# A helical minibinder against a HEPN domain-containing protein

This site on a HEPN domain-containing protein posed a problem of mixed chemistry. Hydrophobic and aromatic side chains lay among acids, bases and loop backbone, so a binder had to cover greasy patches while accommodating their polar neighbours.

Target sequence: MDKEAERWFRQAVYDLEAAKWNMEGEYHENACFLAQQAVEKALKAVLYSTGKRKILTHSTFSLARECAEHYDEFKDVLNLCADLDKHYIPARYPNGLPDNIPHDIYTKNDADESISHADKIINIVKGIMEK

Starting binder sequence: SNDYFKEFTSEKTLFIINSFLKALYQLLQEGGYDKDDKDTKEIMDLIKKLIGAKAKKKEYKKLLKLIREYLKKHGEDDEIEDVVEMFEAFLDNQ

Predicted starting complex, target first:
């Protein structure tokens, strides 16, 4: 197995566990962000395993679309990735509207859905990486 | 998917849209915003107009097209392109 791919995948698994821990602590906005980060790292692991190098995007939609060129399994998760990517923006650019912060908007249901999406995608990646 | 624009849920969807718009505004400012450049000023004025506006999907996509054209003229910026790609994918998924 490519060493770079393995390192990215191992960290993706831990980021997903951190997302679950943050949901239990009622930090739902952070759980959503970590779910997106877990998927980003897992999809980068797939691309590194195909020999690609220097992957700079943070968009899981873009990464999944590229992964789908190699593995048809990713074609069915593009919309999940597009949805996850919305969580990257408030975390990276925290200057939202003056009346709101992510903590005031995000709910347990948001975290639960994001983690469910991430879990599905990471299981696909795990199956590919274990071949 | 199709062109149906899902009902804007209240506060959350607007929060996400405005987060994208503010991110683009910040990145264009930090990425060497030229006060004398007409294209830059036009884009920045459009972003400010769209924040909080509950505009139609096509108006946000027009903004994204303008930003892509700007990047072709003035040099690519990976961080701005990431946000543009994420925003367009979000809009298409709505």

The 94-residue binder met the site with its first and fourth helices. All structures and binding outcomes described here were computed, not measured. Each trial edited the best design so far, called the baseline, and was compared with it.

## 1. Positions 11, 51 and 85

With arginine in place of Glu11, aspartate in place of Ile51 and phenylalanine in place of Glu85, predicted binding was weaker. Arg11 kept a hydrogen bond to the target's Asn100 but left its Ile105, and Asp51 lost a faint contact with target Leu97. Phe85 lay against the target's Phe61, Ser62 and Arg65, giving up a salt bridge to that arginine. The binder's Met86 and Asn93 also lost packing. No single edit could be blamed, and none was kept.

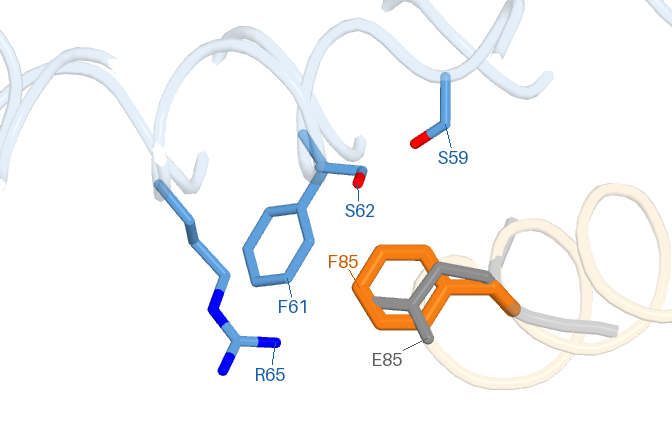
Phenylalanine (orange) in place of Glu85 (gray), with target residues Phe61, Ser62 and Arg65 (blue). Here and below, any dashes link polar atoms that lie close in one sampled model; the text counts only contacts that most of the models share.

## 2. Position 51

Tyrosine in place of Ile51 gave a predicted loss. The isoleucine, in a binder loop, had only grazed target Leu97, whereas tyrosine hydrogen-bonded to the backbone of target Gly96. An exposed hydrogen bond competes with water, which may have limited its worth, though the contacts did not explain the decline.

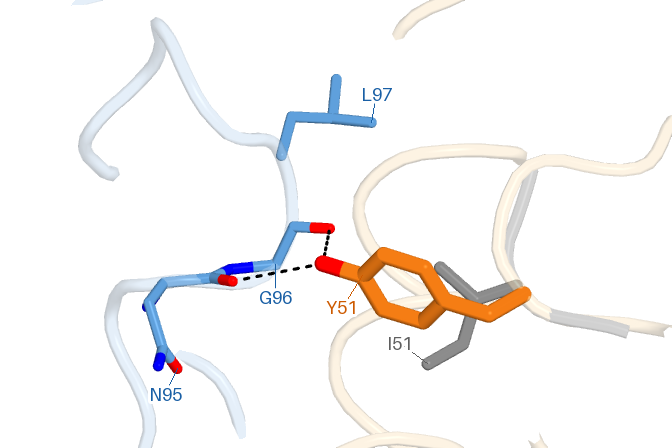
Tyrosine in place of Ile51, near target Asn95, Gly96 and Leu97.

## 3. Position 77

Asparagine in place of Asp77 left predicted binding about the same. Neither side chain made steady contact with the target from this loop, so removing the charge apparently mattered little. The starting design remained the baseline.

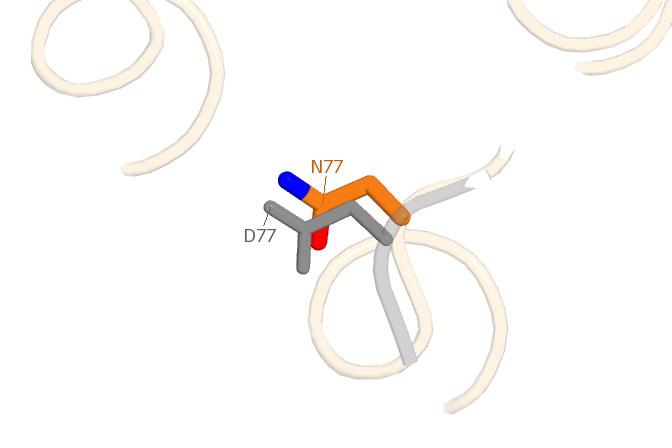
Asparagine in place of Asp77, with no target residue close enough to be drawn.

## 4. Positions 11, 19 and 85

With proline in place of Glu11, asparagine in place of Ser19 and isoleucine in place of Glu85, predicted binding was stronger. Pro11, in the first helix, gave up the glutamate's contacts with target Asn100 and Ile105. Where serine had rested on target Pro90, Asn19 brushed that residue, Ile89 and Leu97. Ile85 exchanged the salt bridge for light contact with target Ser59, Phe61 and Ser62, and the binder's Lys12 and Phe15 lost some packing.

These mostly thinner contacts did not account for the gain, and no edit could be credited alone. All three passed into the new baseline.

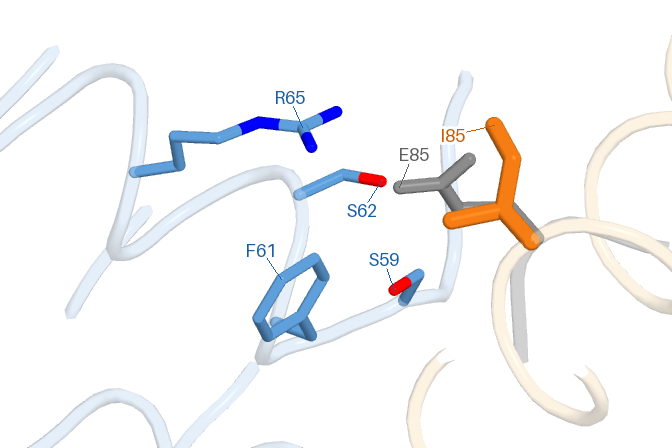
Isoleucine in place of Glu85, near target Ser59, Phe61, Ser62 and Arg65.

## 5. Position 77

On the new baseline, asparagine in place of Asp77 again made no appreciable difference to predicted binding. The loop residue still had no steady partner on the target, and aspartate stayed.

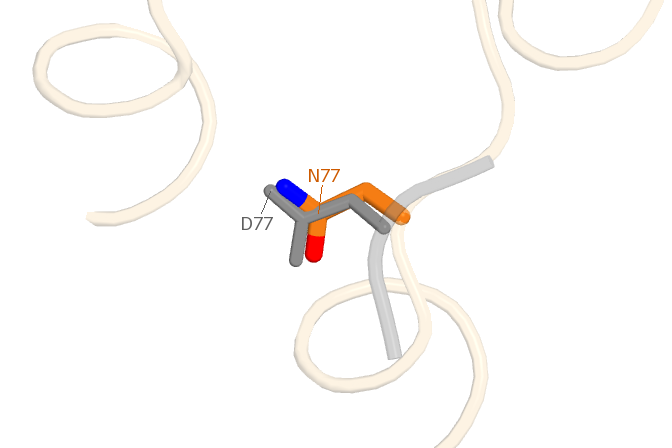
Asparagine in place of Asp77, with no target residue within drawing range.

## 6. Position 90

Glutamate in place of Phe90 caused a large predicted loss. The ring, on the fourth helix, had lain against target Lys86. Glutamate also touched that lysine but brought its negative charge close to target Asp83. Repulsion and the loss of a broad nonpolar surface probably outweighed the contacts gained by the binder's Asn19, Met86 and Asn93.

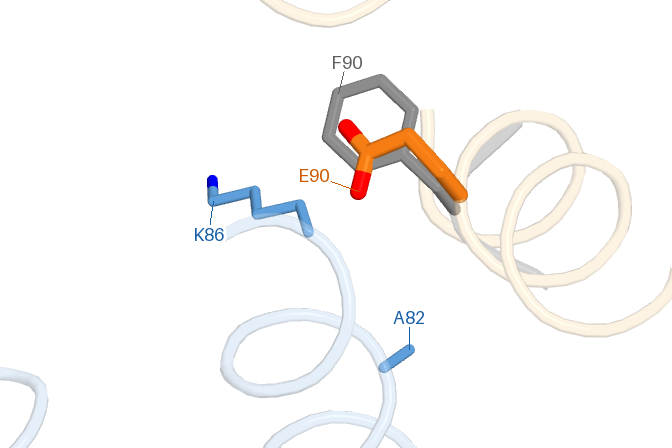
Glutamate in place of Phe90, beside target Ala82 and Lys86.

## 7. Position 20

Serine in place of Phe20 made the binder far less likely to bind, by the model. From the first helix, phenylalanine had covered target Lys86 and Ile89, while serine scarcely reached the isoleucine. The binder's Val83 lost its hold on that residue too. Extra packing by binder Lys12 and Phe15 did not compensate, suggesting that this patch needed a large hydrophobic cover.

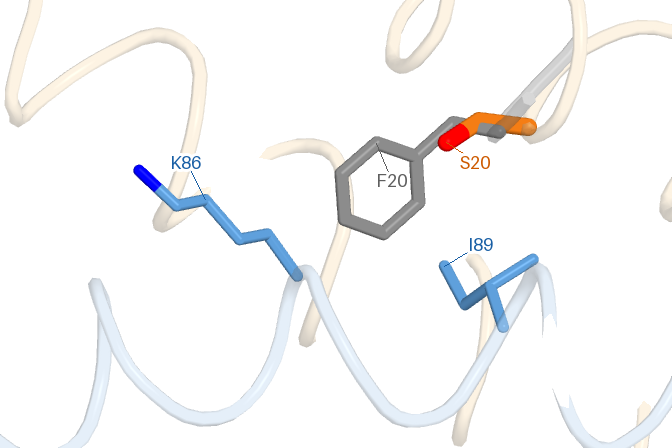
Serine in place of Phe20, opposite target Lys86 and Ile89.

## 8. Position 89

With valine in place of Ala89, the design was predicted to bind much more weakly. Valine kept the alanine's contact with target Phe61 and also touched target Ala82. One turn along the helix, however, the binder's Asn93 lost both its packing on target Asn79 and its hydrogen bond to that residue's backbone. The branched side chain may have propped the helix end away from the target.

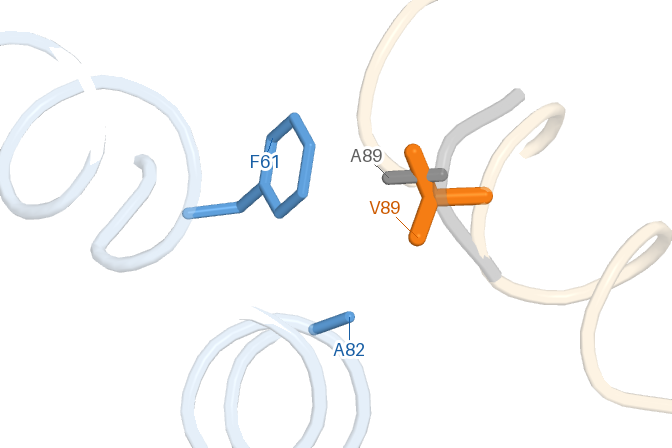
Valine in place of Ala89, next to target Phe61 and Ala82.

## 9. Position 16

Histidine in place of Ile16 brought a predicted gain. Both side chains rested on target Lys86, and the added contact was between the binder's Phe15 and target Pro102. A flat, partly polar ring may have suited the lysine's surroundings and let the first helix settle better. His16 joined the baseline.

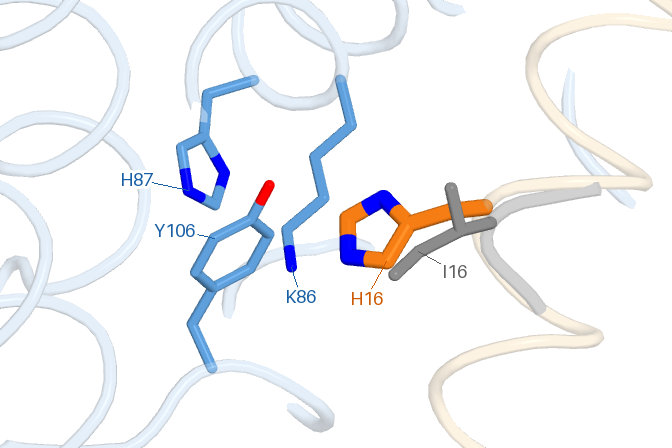
Histidine in place of Ile16, near target Lys86, His87 and Tyr106.

## 10. Position 26

Predicted binding held level with serine in place of Gln26. The shorter side chain lost a hydrogen bond to target Asn95 and found no other partner, so that bond seemed to contribute little. Glutamine was retained.

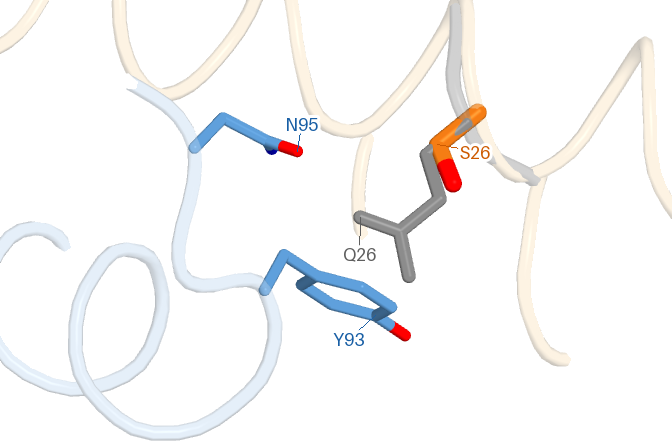
Serine in place of Gln26, near target Tyr93 and Asn95.

## 11. Position 82

Glutamate in place of Asp82 produced neither a predicted gain nor a loss. Aspartate had hydrogen-bonded to target Thr57 and the backbone of target His58. Glutamate lay along the same loop and bonded to the backbone of His58 and Ser59, while binder Phe15 gained contact with target Tyr106. Either acid apparently satisfied the loop, and the baseline was unchanged.

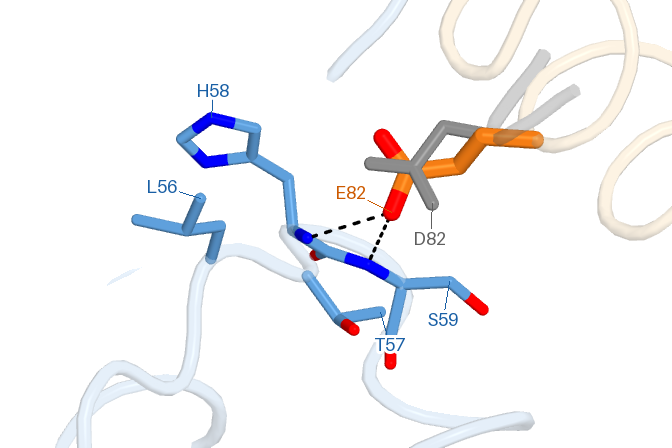
Glutamate in place of Asp82, along target Thr57, His58 and Ser59.

## 12. Position 16

Glutamine in place of His16 weakened predicted binding. It preserved the contact with target Lys86 and even added a hydrogen bond to target Tyr106. The contacts alone did not explain the loss, but a rigid ring may have fitted here at less cost than a flexible amide side chain.

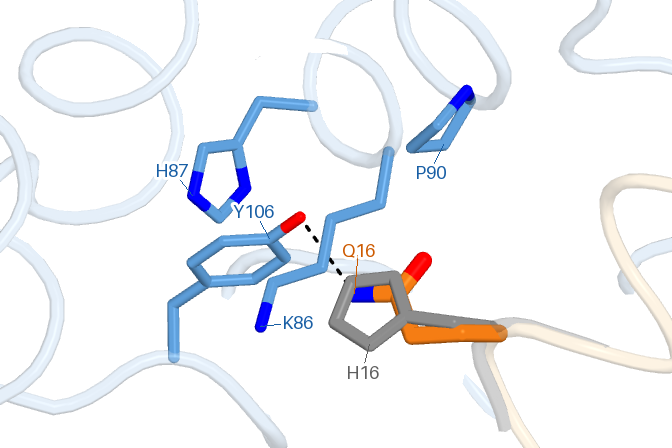
Glutamine in place of His16, with target Lys86, His87, Pro90 and Tyr106.

## 13. Positions 20, 79 and 83

Glutamate in place of Phe20, leucine in place of Glu79 and serine in place of Val83 together gave a large predicted loss. The complex could not be modelled reliably, so the new contacts were unknown. In the baseline, Phe20 had covered target Lys86 and Ile89, Val83 had touched target Ile89 and Tyr93, and Glu79 had hydrogen-bonded to that tyrosine. Stripping the hydrophobic cover was a plausible cause, consistent with trial 7, though the edits could not be separated.

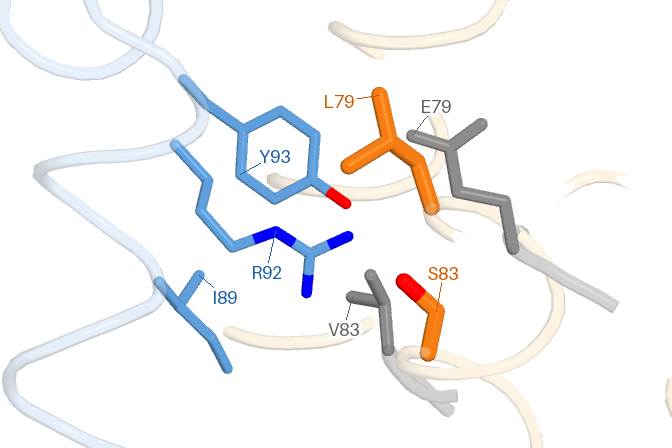
Leucine in place of Glu79 and serine in place of Val83, near target Ile89, Arg92 and Tyr93.

## 14. Position 86

Serine in place of Met86 left the design less likely to bind, by the model. Methionine had reached from the fourth helix across target His58, Ser59, Asp85 and Tyr88. Serine hydrogen-bonded to Ser59 and Asp85 but no longer met either ring. Filling this space appeared to matter more than pairing its polar groups.

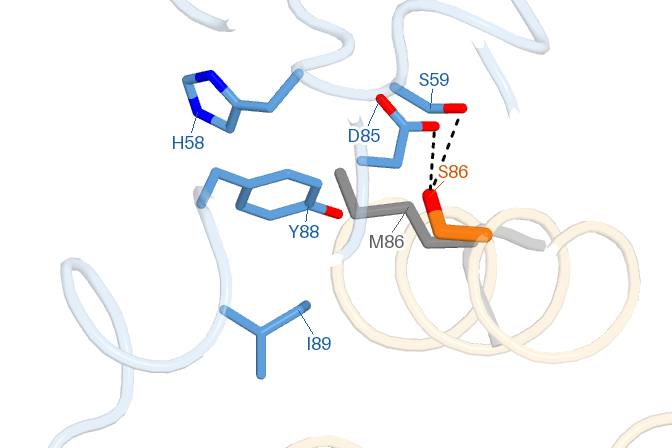
Serine in place of Met86, among target His58, Ser59, Asp85 and Tyr88.

## 15. Positions 16, 19 and 27

With tryptophan in place of His16, valine in place of Asn19 and glutamate in place of Leu27, predicted binding was essentially unchanged. Trp16 spread beyond target Lys86 to His87, Pro90 and Tyr106, and Val19 added target Ile89 to the existing Pro90 contact. Glu27 stayed against target Tyr93, hydrogen-bonded to it and formed a salt bridge with target Arg92.

Meanwhile, binder Glu79 lost its bond to that tyrosine, and binder Phe15 shifted from target Pro102 to Pro98. Gains and losses may have cancelled, and the edits were not carried forward.

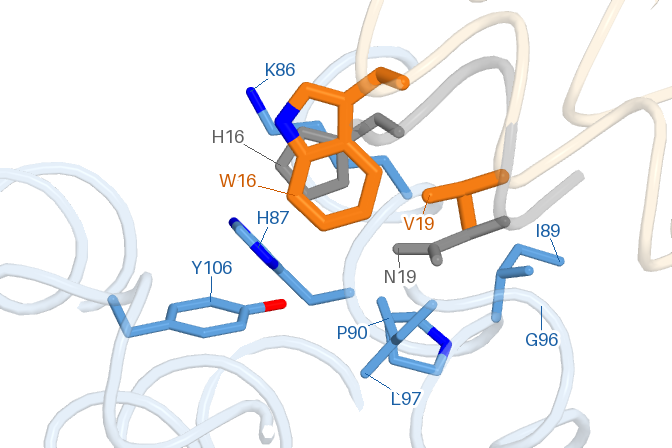
Tryptophan in place of His16 and valine in place of Asn19, near target Lys86, His87, Ile89, Pro90 and Tyr106.

## 16. Position 79

Aspartate in place of Glu79 had little effect on predicted binding. The shorter acid only skimmed target Tyr93, losing the hydrogen bond, which therefore looked dispensable. Glutamate stayed in the baseline.

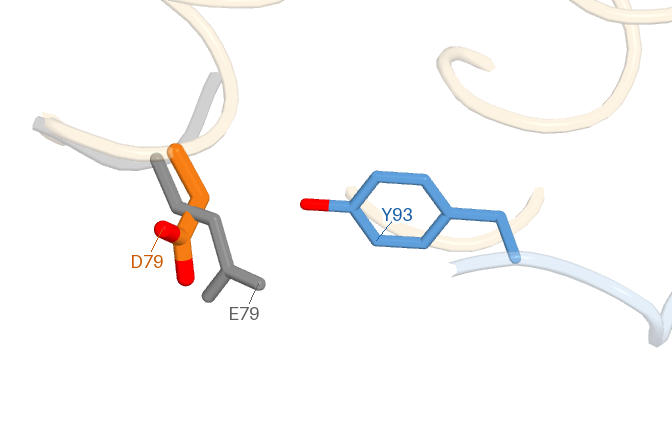
Aspartate in place of Glu79, beside target Tyr93.

## 17. Positions 12, 20 and 90

Predicted binding was far weaker with alanine in place of Lys12, arginine in place of Phe20 and alanine in place of Phe90. No trustworthy arrangement of the complex emerged. The edits removed a salt bridge to target Asp110 and both phenylalanine rings that had flanked target Lys86. Arginine might also have repelled that lysine. The result agreed with trials 6 and 7 without isolating any edit.

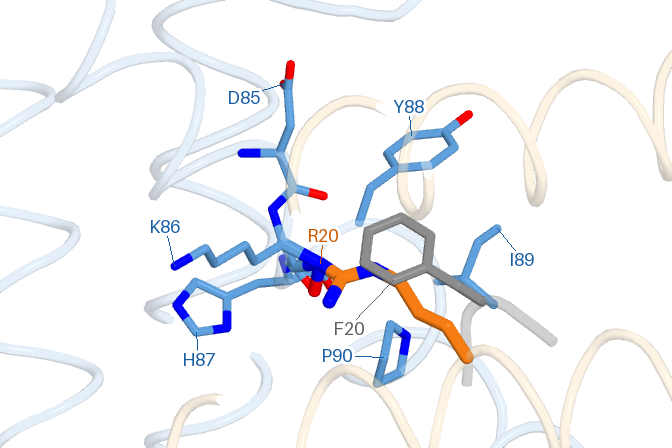
Arginine in place of Phe20, near target Lys86, Ile89 and Pro90.

## 18. Position 23

Lysine in place of Ala23 resulted in a predicted loss. Alanine had sat against target Tyr93, and lysine touched both it and target Ile89. Yet the binder's Leu27 and Glu79 lost contact with the tyrosine, and binder Phe15 left target Pro102. The long, charged side chain probably crowded a closely fitted spot.

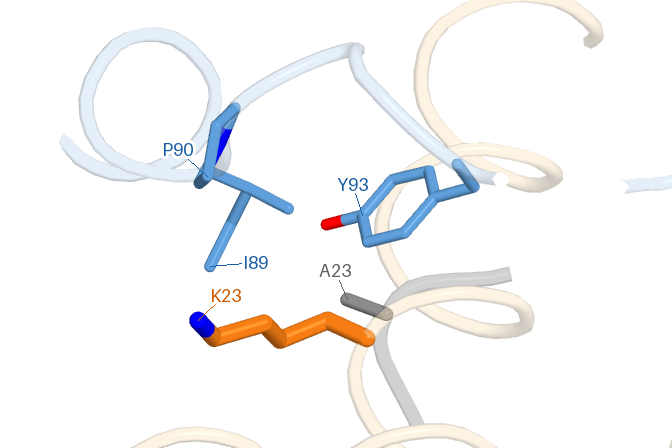
Lysine in place of Ala23, facing target Ile89, Pro90 and Tyr93.

## 19. Position 26

Leucine in place of Gln26 left the prediction much as it was. The hydrogen bond to target Asn95 gave way to glancing contact with that residue and target Tyr93. As with serine, the position seemed tolerant, and the baseline stood.

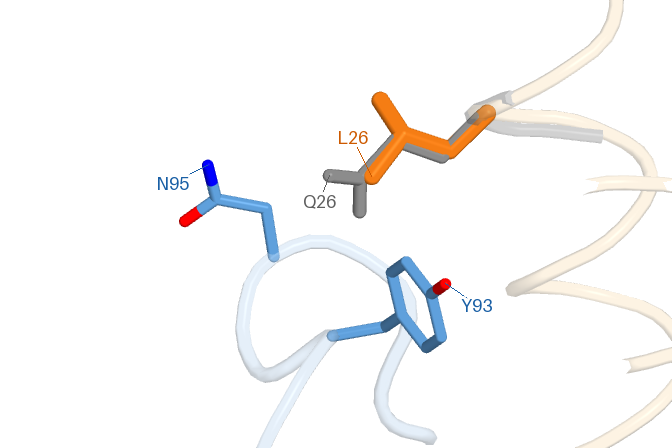
Leucine in place of Gln26, near target Tyr93 and Asn95.

## What the target asked of a binder

The best design came from trial 9 and carried proline in place of Glu11, histidine in place of Ile16, asparagine in place of Ser19 and isoleucine in place of Glu85. It was predicted to bind much more tightly than the starting design, with a confidently modelled interface.

Final binder sequence: SNDYFKEFTSPKTLFHINNFLKALYQLLQEGGYDKDDKDTKEIMDLIKKLIGAKAKKKEYKKLLKLIREYLKKHGEDDEIEDVVIMFEAFLDNQ

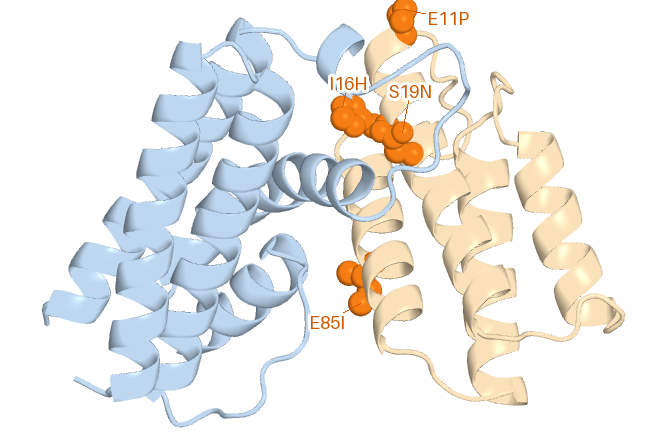
The final complex, with the target in pale blue, the binder in pale orange and the side chains that differ from the start as orange spheres.

The predictions favored large hydrophobic side chains at the centre of the site: binder Phe20 over target Lys86 and Ile89, Phe90 against the same lysine, and Met86 reaching target His58 and Tyr88. Histidine beat isoleucine and glutamine at binder position 16. Alanine was preferred to the larger residues tried at binder positions 23 and 89, opposite target Tyr93 and Phe61.

Either acid served at binder position 82, against the target's Thr57 loop, and positions 26, 77 and 79 tolerated the single edits tried. The binder's Lys12, Phe15, Val83 and Asn93 also lined the final interface but were never tested alone.

The predictions argued against shrinking or charging the hydrophobic centre, placing an acid near target Asp83, and crowding the alanine positions. They also gave no reason to pursue hydrogen bonds for their own sake, since new ones at binder positions 16, 51 and 86 each accompanied weaker predicted binding.